# Fitting a nanobody to a surface of mixed charge

How does a binder complement a surface where acids sit beside bases? At this site on 4-diphosphocytidyl-2C-methyl-D-erythritol synthase from Cytophagales, a charge that attracts one residue may repel its neighbour. Among the charged groups lie nonpolar side chains and the exposed backbone of a strand and its adjoining loops, each needing a different kind of partner.

Target sequence: MKVCALLLAAGASSRLGRPKQLLEKEGRSLLQLSIETALVAELDPVFVVLGAREAEIRAQIRQQPVQLIYNPDWQEGIGSSIREGIKHIMEAGSYSAVVIMLCDQLLISAAHLQSLVKAYQQQQIPVVATSYQDQAGVPALFDQSFFPHLKQLSGDTGARKLISQHRDKVQLIQYEAAGVDIDTAEDALRAGLT

Starting nanobody: QVQLVESGGGLVQAGGSLRLSCAASGFTVSSNRMYWYRQAPGKEREWVAAINAKYDRTEYADSVKGRFTISRDNAKNTVYLQMNSLKPEDTAVYYCYVIINGRYWGQGTQVTVSA

Co-folded model of the target and the binder:
């Protein structure tokens, strides 16, 4: 059973004024830390979707053991990045499931990602989502049966909407730290990022 | 069955050129990021170059930038490393590498650059 990761890193970070993917904590960028978390969780390969400022971001991770996906439609919104990511995953190999994750959720642990995979393996339910603040969202595991749904995403429609539309097929794992994300300069300062 | 087979290594004088080939089977090179690594005697294996899927954006280690070019031929399912202006410090076993449903290395091909 092969479970890969789709790491979404295509956004422009307009409010931050520089790519959030490159913000650093203790000498490692958010994107580097997210890749490592996925790899420690034994999600392999890690597929990274780039868009805004892709050449700059790509240069920082150029030798890391990941697959790179460029989404030329990144300005359309996060749905387009998921669509392009899933198309590439389906072309690259045969995978049982994907864990969709963001690079700005600094507090996501490898143990949490592993819990999504374990629940999937044990319950045979096609979606395992993270629950926080009475919401369900990413990181979320989707079985290959959901790849057609993910490929249809566009614009700003993300994985959360798909999760809510299919709640009868979703298992939730509670993880409140998933609610902490980096979106503004204040967030970055508060988290000790530079 | 994913398999990578390198060829094209050999002995060459400094300043010379070689082209390495990596024939792939069991997957499509056009759909996967491909790498070249090398390992000199007594040293750790080091990254040399990468080529991305679908768009021809390439990355190089600083030590080879401007001298080496990675490319691919999708019809032959093959990745190349063109090595120009070779130096004795380029002497190493060169490996092709891919990550798909696992991590796959070729057997390697020896490149020896004499002074």
């Amino acid at each position: 059973m092969k479970v890969c990761a789709l790491l979404l890193a295509a956004g422009a970070s307009s409010r931050l004024g520089r790519p959030k993917q490159l913000l650093e904590k203790e000498g490692r960028s958010l994107l580097q830390l997210s890749i490592e978390t996925a790899l420690v969780a034994e999600l392999d390969p890690v597929f990274v979707v780039l868009g805004a400022r892709e050449a700059e971001i790509r240069a920082q991770i150029r030798q890391q053991p990941v697959q790179l996906i460029y989404n030329p439609d990144w300005q359309e919104g996060i749905g387009s990045s998921i669509r392009e990511g899933i198309k590439h995953i389906m072309e690259a190999g045969s995978y049982s499931a994907v864990v969709i994750m963001l690079c700005d959720q600094l507090l996501i642990s490898a143990a949490h990602l592993q819990s999504l995979v374990k629940a999937y393996q044990q319950q045979q339910i096609p979606v395992v989502a993270t629950s926080y603040q009475d919401q369900a969202g990413v990181p979320a595991l989707f079985d290959q049966s959901f790849f057609p749904h993910l490929k249809q995403l566009s614009g700003d429609t993300g994985a959360r909407k798909l999760i809510s539309q299919h709640r009868d097929k979703v298992q939730l794992i509670q993880y409140e730290a998933a609610g902490v994300d980096i979106d503004t300069a204040e967030d970055a300062l508060r988290a000790g990022l530079t | 069955q994913v398999q990578l087979v390198e060829s094209g290594g050999g002995l060459v004088q400094a300043g010379g050129s070689l082209r390495l080939s990596c024939a792939a089977s069991g997957f499509t090179v056009s759909s996967n990021r491909m790498y070249w690594y090398r390992q000199a005697p007594g040293k750790e294996r080091e990254w040399v170059a990468a080529i991305n899927a679908k768009y021809d954006r390439t990355e190089y280690a600083d030590s080879v930038k401007g001298r080496f070019t990675i490319s691919r031929d999708n019809a032959k399912n093959t990745v190349y490393l063109q090595m120009n202006s070779l130096k004795p410090e380029d002497t190493a076993v060169y490996y092709c590498y891919v990550i798909i449903n696992g991590r796959y290395w070729g057997q390697g091909t020896q490149v020896t650059v004499s002074a």

Numbering is sequential along each chain, rather than by an antibody scheme. All structures and binding outcomes here are computed, not measured.

At the start, the binder's CDR1 and CDR3 both hydrogen-bond to target Gln67, while CDR2 faces a helix bearing Glu54 and Arg58. Each step makes substitutions in the current lead, the best design so far, and is compared with it.

## 1. p.Ile99Val

Following p.Ile99Val, predicted binding to the target is enhanced, and the variant becomes the current lead.

In CDR3, valine keeps isoleucine's packing against target Pro45 and Pro65 and its backbone hydrogen bond to Gln67. Elsewhere, binder Asn52 gains a hydrogen bond to the backbone of target Leu68. The smaller branched side chain may let the binder settle more comfortably, though the local contacts show no difference.

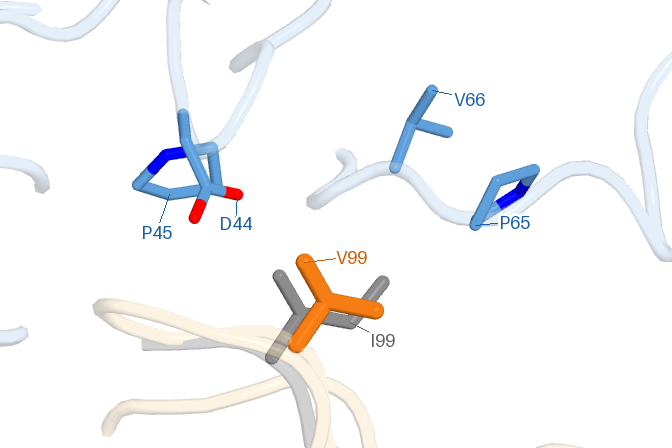
The p.Ile99Val substitution near target Asp44, Pro45, Pro65 and Val66, with the old side chain gray, the new one orange and target residues blue. These views use one predicted model apiece and draw its polar contacts as dashes; a bond that most other predictions lack is treated as absent in the text.

## 2. p.Tyr35His + p.Asn101Gln

Together, p.Tyr35His + p.Asn101Gln improve predicted binding, and both are carried forward.

In CDR1, Tyr35 hydrogen-bonds to the backbone of target Gln64 and Val66, whereas the shorter histidine only grazes Arg62 and Gln64. In CDR3, Gln101 rests against target Lys2, as asparagine does. Binder Arg57 gains packing with target Tyr70, but the Asn52 bond to Leu68 and the Val99 contact with Pro45 disappear. These contacts do not explain the gain, and neither substitution can be credited alone.

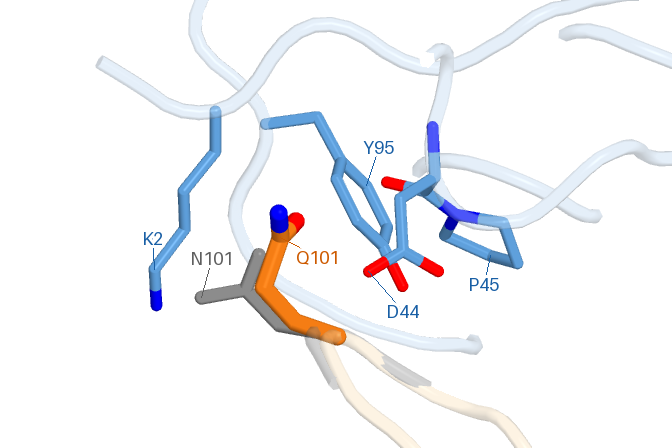
The p.Asn101Gln substitution near target Lys2, Asp44, Pro45 and Tyr95.

## 3. p.Asn52Asp

The p.Asn52Asp variant shows essentially unchanged predicted binding, so the current lead stays.

Asn52, in CDR2, only brushes target Arg58 and Leu68. Aspartate forms a salt bridge with Arg58 but also brings negative charge close to target Glu54. Other like-charge pairings shift too, with binder Arg33 now near Arg58 and binder Arg57 no longer so. Attraction and repulsion plausibly cancel.

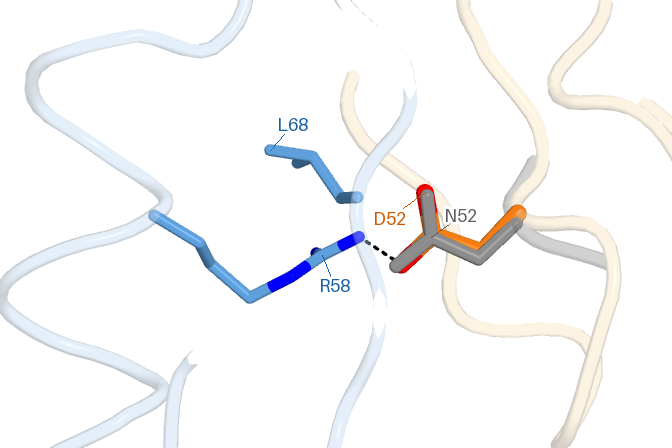
The p.Asn52Asp substitution beside target Arg58 and Leu68.

## 4. p.Arg57Asn

According to the structural model, p.Arg57Asn decreases binding to the target, and it is not kept.

Arg57, in CDR2, lies against target Glu54, Arg58 and Tyr70. It makes a salt bridge with Glu54, at the price of approaching the positive Arg58. Asparagine removes that repulsion but retains only the packing with Arg58. It appears too short to reach Glu54.

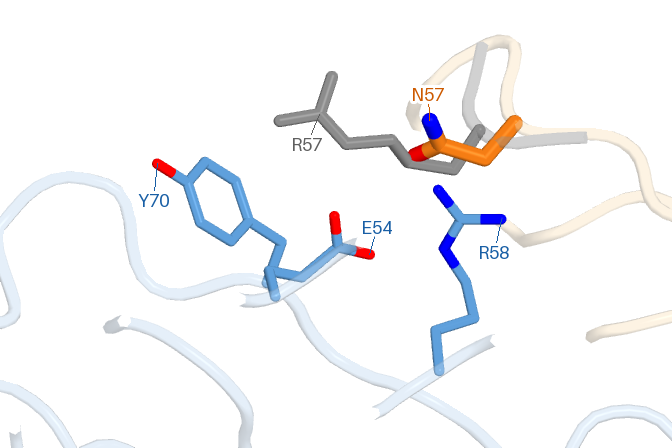
The p.Arg57Asn substitution near target Glu54, Arg58 and Tyr70.

## 5. p.Gly102Lys

Following p.Gly102Lys, predicted binding is greatly reduced, and the current lead is retained.

The backbone of Gly102, in CDR3, hydrogen-bonds to target Asp44. Lysine might seem a natural partner for that acid, yet it makes no lasting target contact. Binder Arg103 gains a salt bridge to Asp44, but binder Ser31, Tyr55 and Arg57 lose contacts elsewhere. Glycine allows backbone angles that other residues resist, and this loop may depend on them.

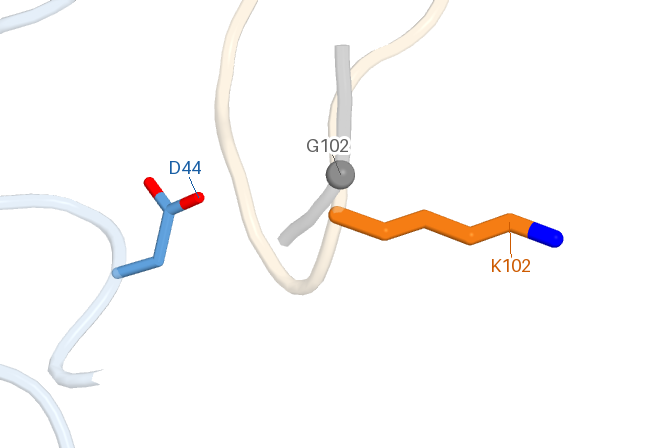
The p.Gly102Lys substitution near target Asp44.

## 6. p.Val99Asn

The p.Val99Asn substitution weakens predicted binding and is set aside.

The backbone hydrogen bond to target Gln67 survives, while the side chain trades packing with Pro65 for packing with Pro45. Proline rings offer an amide no good hydrogen-bonding partner, so asparagine probably gives up water with little return. Nonpolar valine seems the better match.

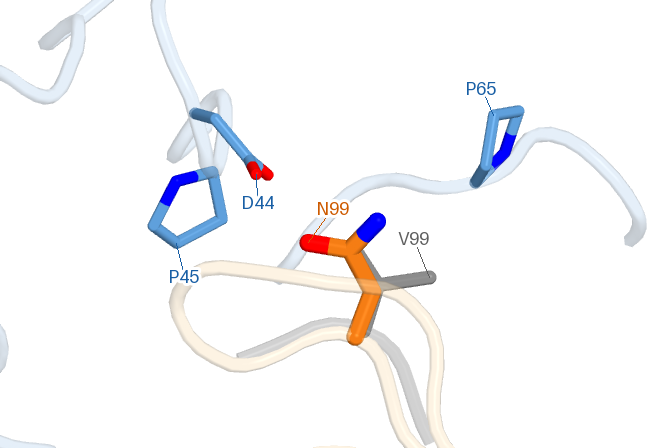
The p.Val99Asn substitution near target Asp44, Pro45 and Pro65.

## 7. p.Arg33Tyr + p.Tyr55Ser

The p.Arg33Tyr + p.Tyr55Ser variant shows far poorer predicted binding, and neither substitution is kept.

In the current lead, Arg33 of CDR1 hydrogen-bonds to the backbone of target Arg62, bonds through its own backbone to Gln67, and lies against Leu68. Tyr55 of CDR2 packs with target Tyr70 and Pro72. The variant cannot be placed reliably, so its contacts are unknown. Losing arginine's flexible reach, tyrosine's broad ring, or both could be responsible.

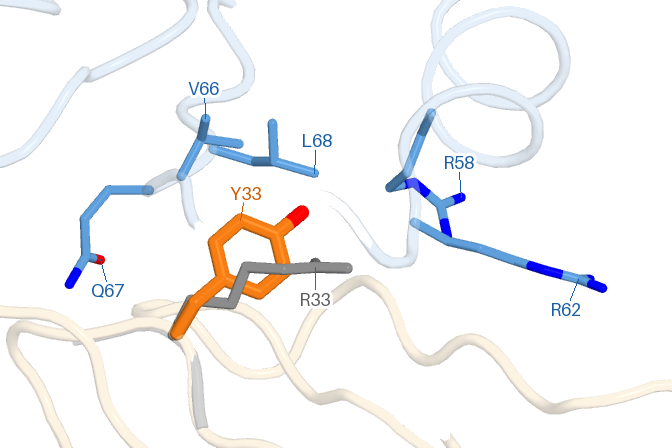
The p.Arg33Tyr substitution, with the variant laid onto the earlier design's pose, near target Arg58, Arg62, Val66, Gln67 and Leu68.

## 8. p.Asn52Trp

According to the structural model, p.Asn52Trp sharply decreases binding, so asparagine stays.

The light contact of Asn52 with target Arg58 and Leu68 might suggest space to fill. With tryptophan, however, no trustworthy arrangement of the complex emerges. Since the similarly sized aspartate is tolerated, the bulky indole is probably more than this position can hold.

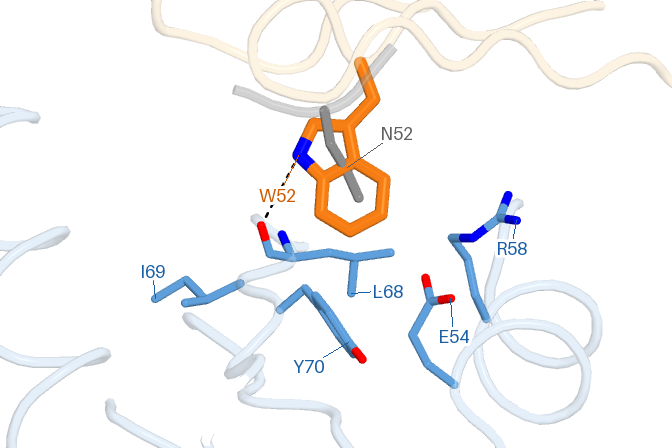
The p.Asn52Trp substitution near target Glu54, Arg58, Leu68, Ile69 and Tyr70.

## 9. p.Tyr97Ser

Following p.Tyr97Ser, predicted binding is reduced, and the variant is dropped.

Tyr97, at the base of CDR3, only skims target Pro65, and serine makes no persistent contact. So faint an interaction hardly explains the loss. The ring may also support the binder's own loop.

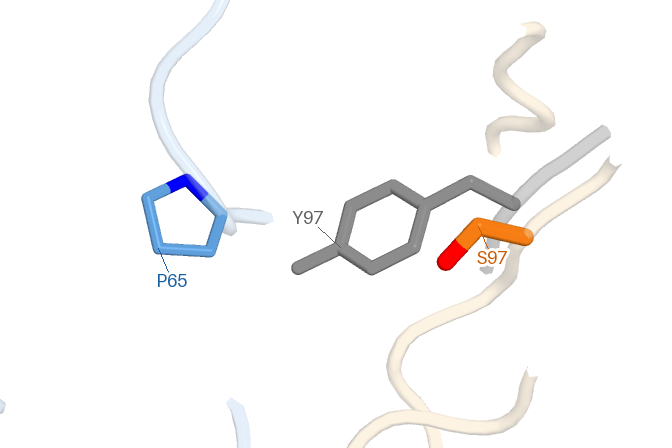
The p.Tyr97Ser substitution near target Pro65.

## 10. p.Gln101Gly

The p.Gln101Gly substitution improves predicted binding, giving a new current lead.

Glutamine packs against target Lys2, whereas glycine lightly touches Lys2, Asp44, Pro45 and Tyr95. Binder Val99 regains target Pro45, although binder Arg57 loses Tyr70. Removing the side chain may let CDR3 turn more easily and lie closer to the surface.

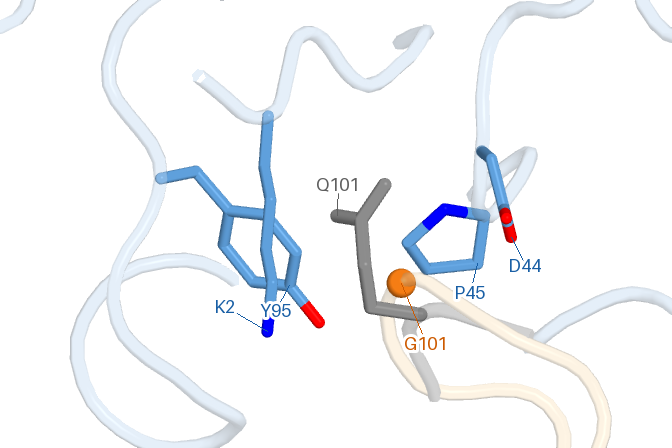
The p.Gln101Gly substitution near target Lys2, Asp44, Pro45 and Tyr95.

## 11. p.Asn52Asp

In this new background, the p.Asn52Asp variant shows about the same predicted binding as the current lead, and is not adopted.

Aspartate preserves asparagine's packing with target Leu68 and adds a salt bridge to Arg58. Once more, binder Arg33 ends up near that same positive residue. This repulsion, along with the cost of stripping water from a carboxylate, may offset the new ion pair.

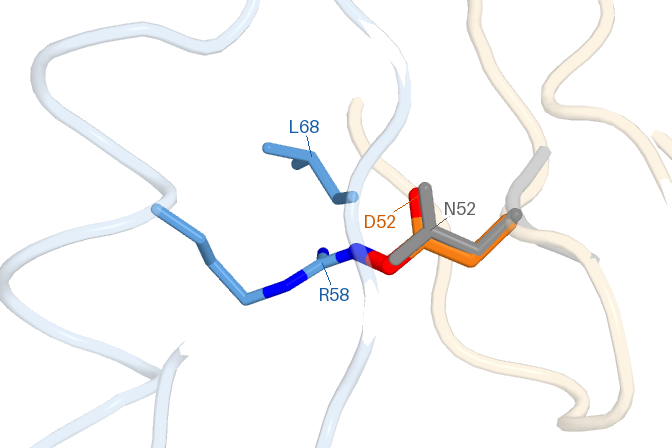
The p.Asn52Asp substitution beside target Arg58 and Leu68.

## 12. p.Ile100Val

According to the structural model, p.Ile100Val decreases binding, so isoleucine remains.

Ile100, in CDR3, makes glancing contact with target Lys2, Pro45 and Tyr95; valine does so with Pro45, Ala92 and Tyr95. Binder Asn52 recovers its bond to the Leu68 backbone, but binder Arg103 loses its packing with Pro65. The cause is unclear from such small shifts. The same trimming that helps at position 99 does not transfer to its neighbour.

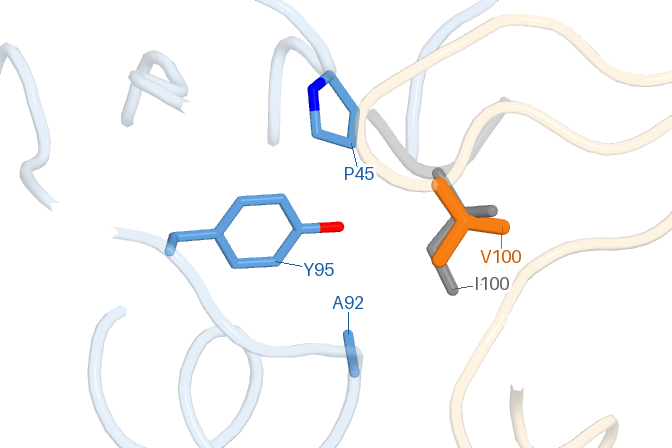
The p.Ile100Val substitution near target Pro45, Ala92 and Tyr95.

## 13. p.Gly101Ala + p.Gly102Leu

Following p.Gly101Ala + p.Gly102Leu, predicted binding is much reduced, and both glycines stay.

Ala101 packs against target Lys2 in place of glycine's scattered light contacts. Leu102 loses the backbone hydrogen bond to Asp44 and finds no stable partner, although binder Arg103 again pairs with that acid. The resemblance to step 5 casts suspicion on position 102, but this pair cannot separate the two effects.

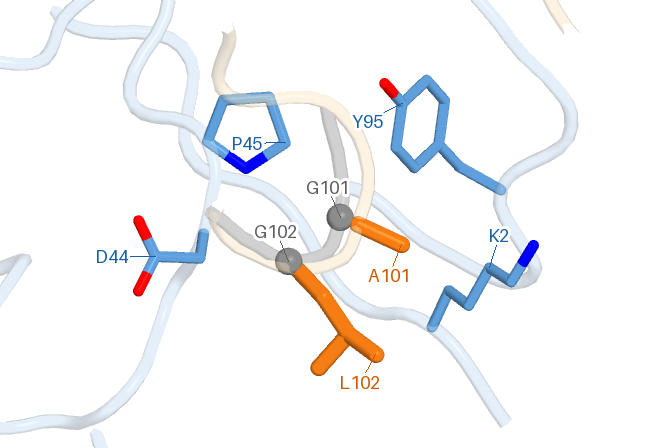
The p.Gly101Ala + p.Gly102Leu substitutions near target Lys2, Asp44, Pro45 and Tyr95.

## 14. p.Asn32Gly

The p.Asn32Gly substitution severely weakens predicted binding and is discarded.

Asn32, in CDR1, hydrogen-bonds to target Gln67 and the backbone of Ala92, and packs against both, linking a strand to a helix. With glycine, the binder's position becomes uncertain. The amide is probably an anchor, and glycine may also loosen the loop.

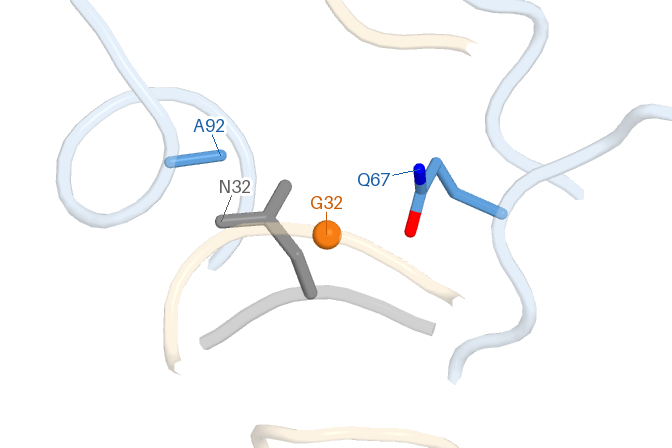
The p.Asn32Gly substitution near target Gln67 and Ala92.

## 15. p.Arg57Gln

The p.Arg57Gln variant shows better predicted binding and becomes the current lead.

Glutamine replaces the salt bridge to target Glu54 with a hydrogen bond, and keeps the packing against Arg58 without the like-charge repulsion. Binder Asn52 also gains a bond to the Leu68 backbone, and the Gly101 backbone gains one to Lys2. Recall the asparagine of step 4: glutamine is one methylene longer, apparently enough to reach Glu54 while remaining neutral.

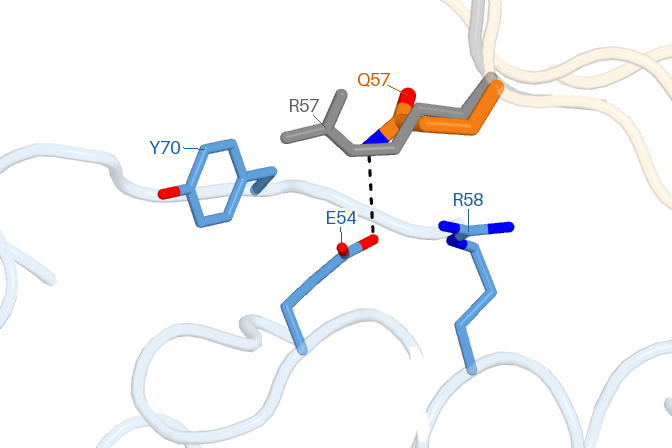
The p.Arg57Gln substitution near target Glu54, Arg58 and Tyr70.

## The resulting design

The best design overall carries p.Tyr35His + p.Arg57Gln + p.Ile99Val + p.Asn101Gly relative to the start. It is predicted to bind far better than the starting nanobody, with a confidently modelled interface.

Final sequence: QVQLVESGGGLVQAGGSLRLSCAASGFTVSSNRMHWYRQAPGKEREWVAAINAKYDQTEYADSVKGRFTISRDNAKNTVYLQMNSLKPEDTAVYYCYVVIGGRYWGQGTQVTVSA

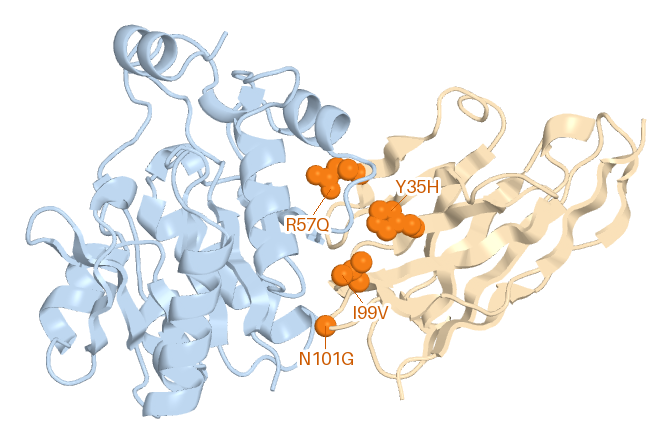
The whole final complex, with the target pale blue, the binder pale orange and side chains that differ from the start shown as orange spheres.

## What this target asks of a binder

The predictions favor an interface built around target Gln67, which hydrogen-bonds to the Asn32 amide and the backbones of binder Arg33 and Val99. Arg33, which also bonds to the Arg62 backbone, and Tyr55, against target Tyr70 and Pro72, look worth keeping, though they are tested only together. Binder Trp47, Glu59, Asp62 and Arg103 add packing or salt bridges but are untested.

Facing target Glu54 and Arg58, the predictions favor a neutral polar side chain at binder position 57 that is long enough to reach the acid. Position 52 suits a small polar residue, with no net benefit from negative charge. In CDR3, they favor compact, nonpolar valine at 99 against the target's prolines, tyrosine at 97, isoleucine at 100, and glycines at 101 and 102, whose backbones meet target Lys2 and Asp44.

The changes to avoid, on these predictions, are bulk at binder position 52, a short amide at 57 or 99, a large side chain at 102, and removal of the amide at 32.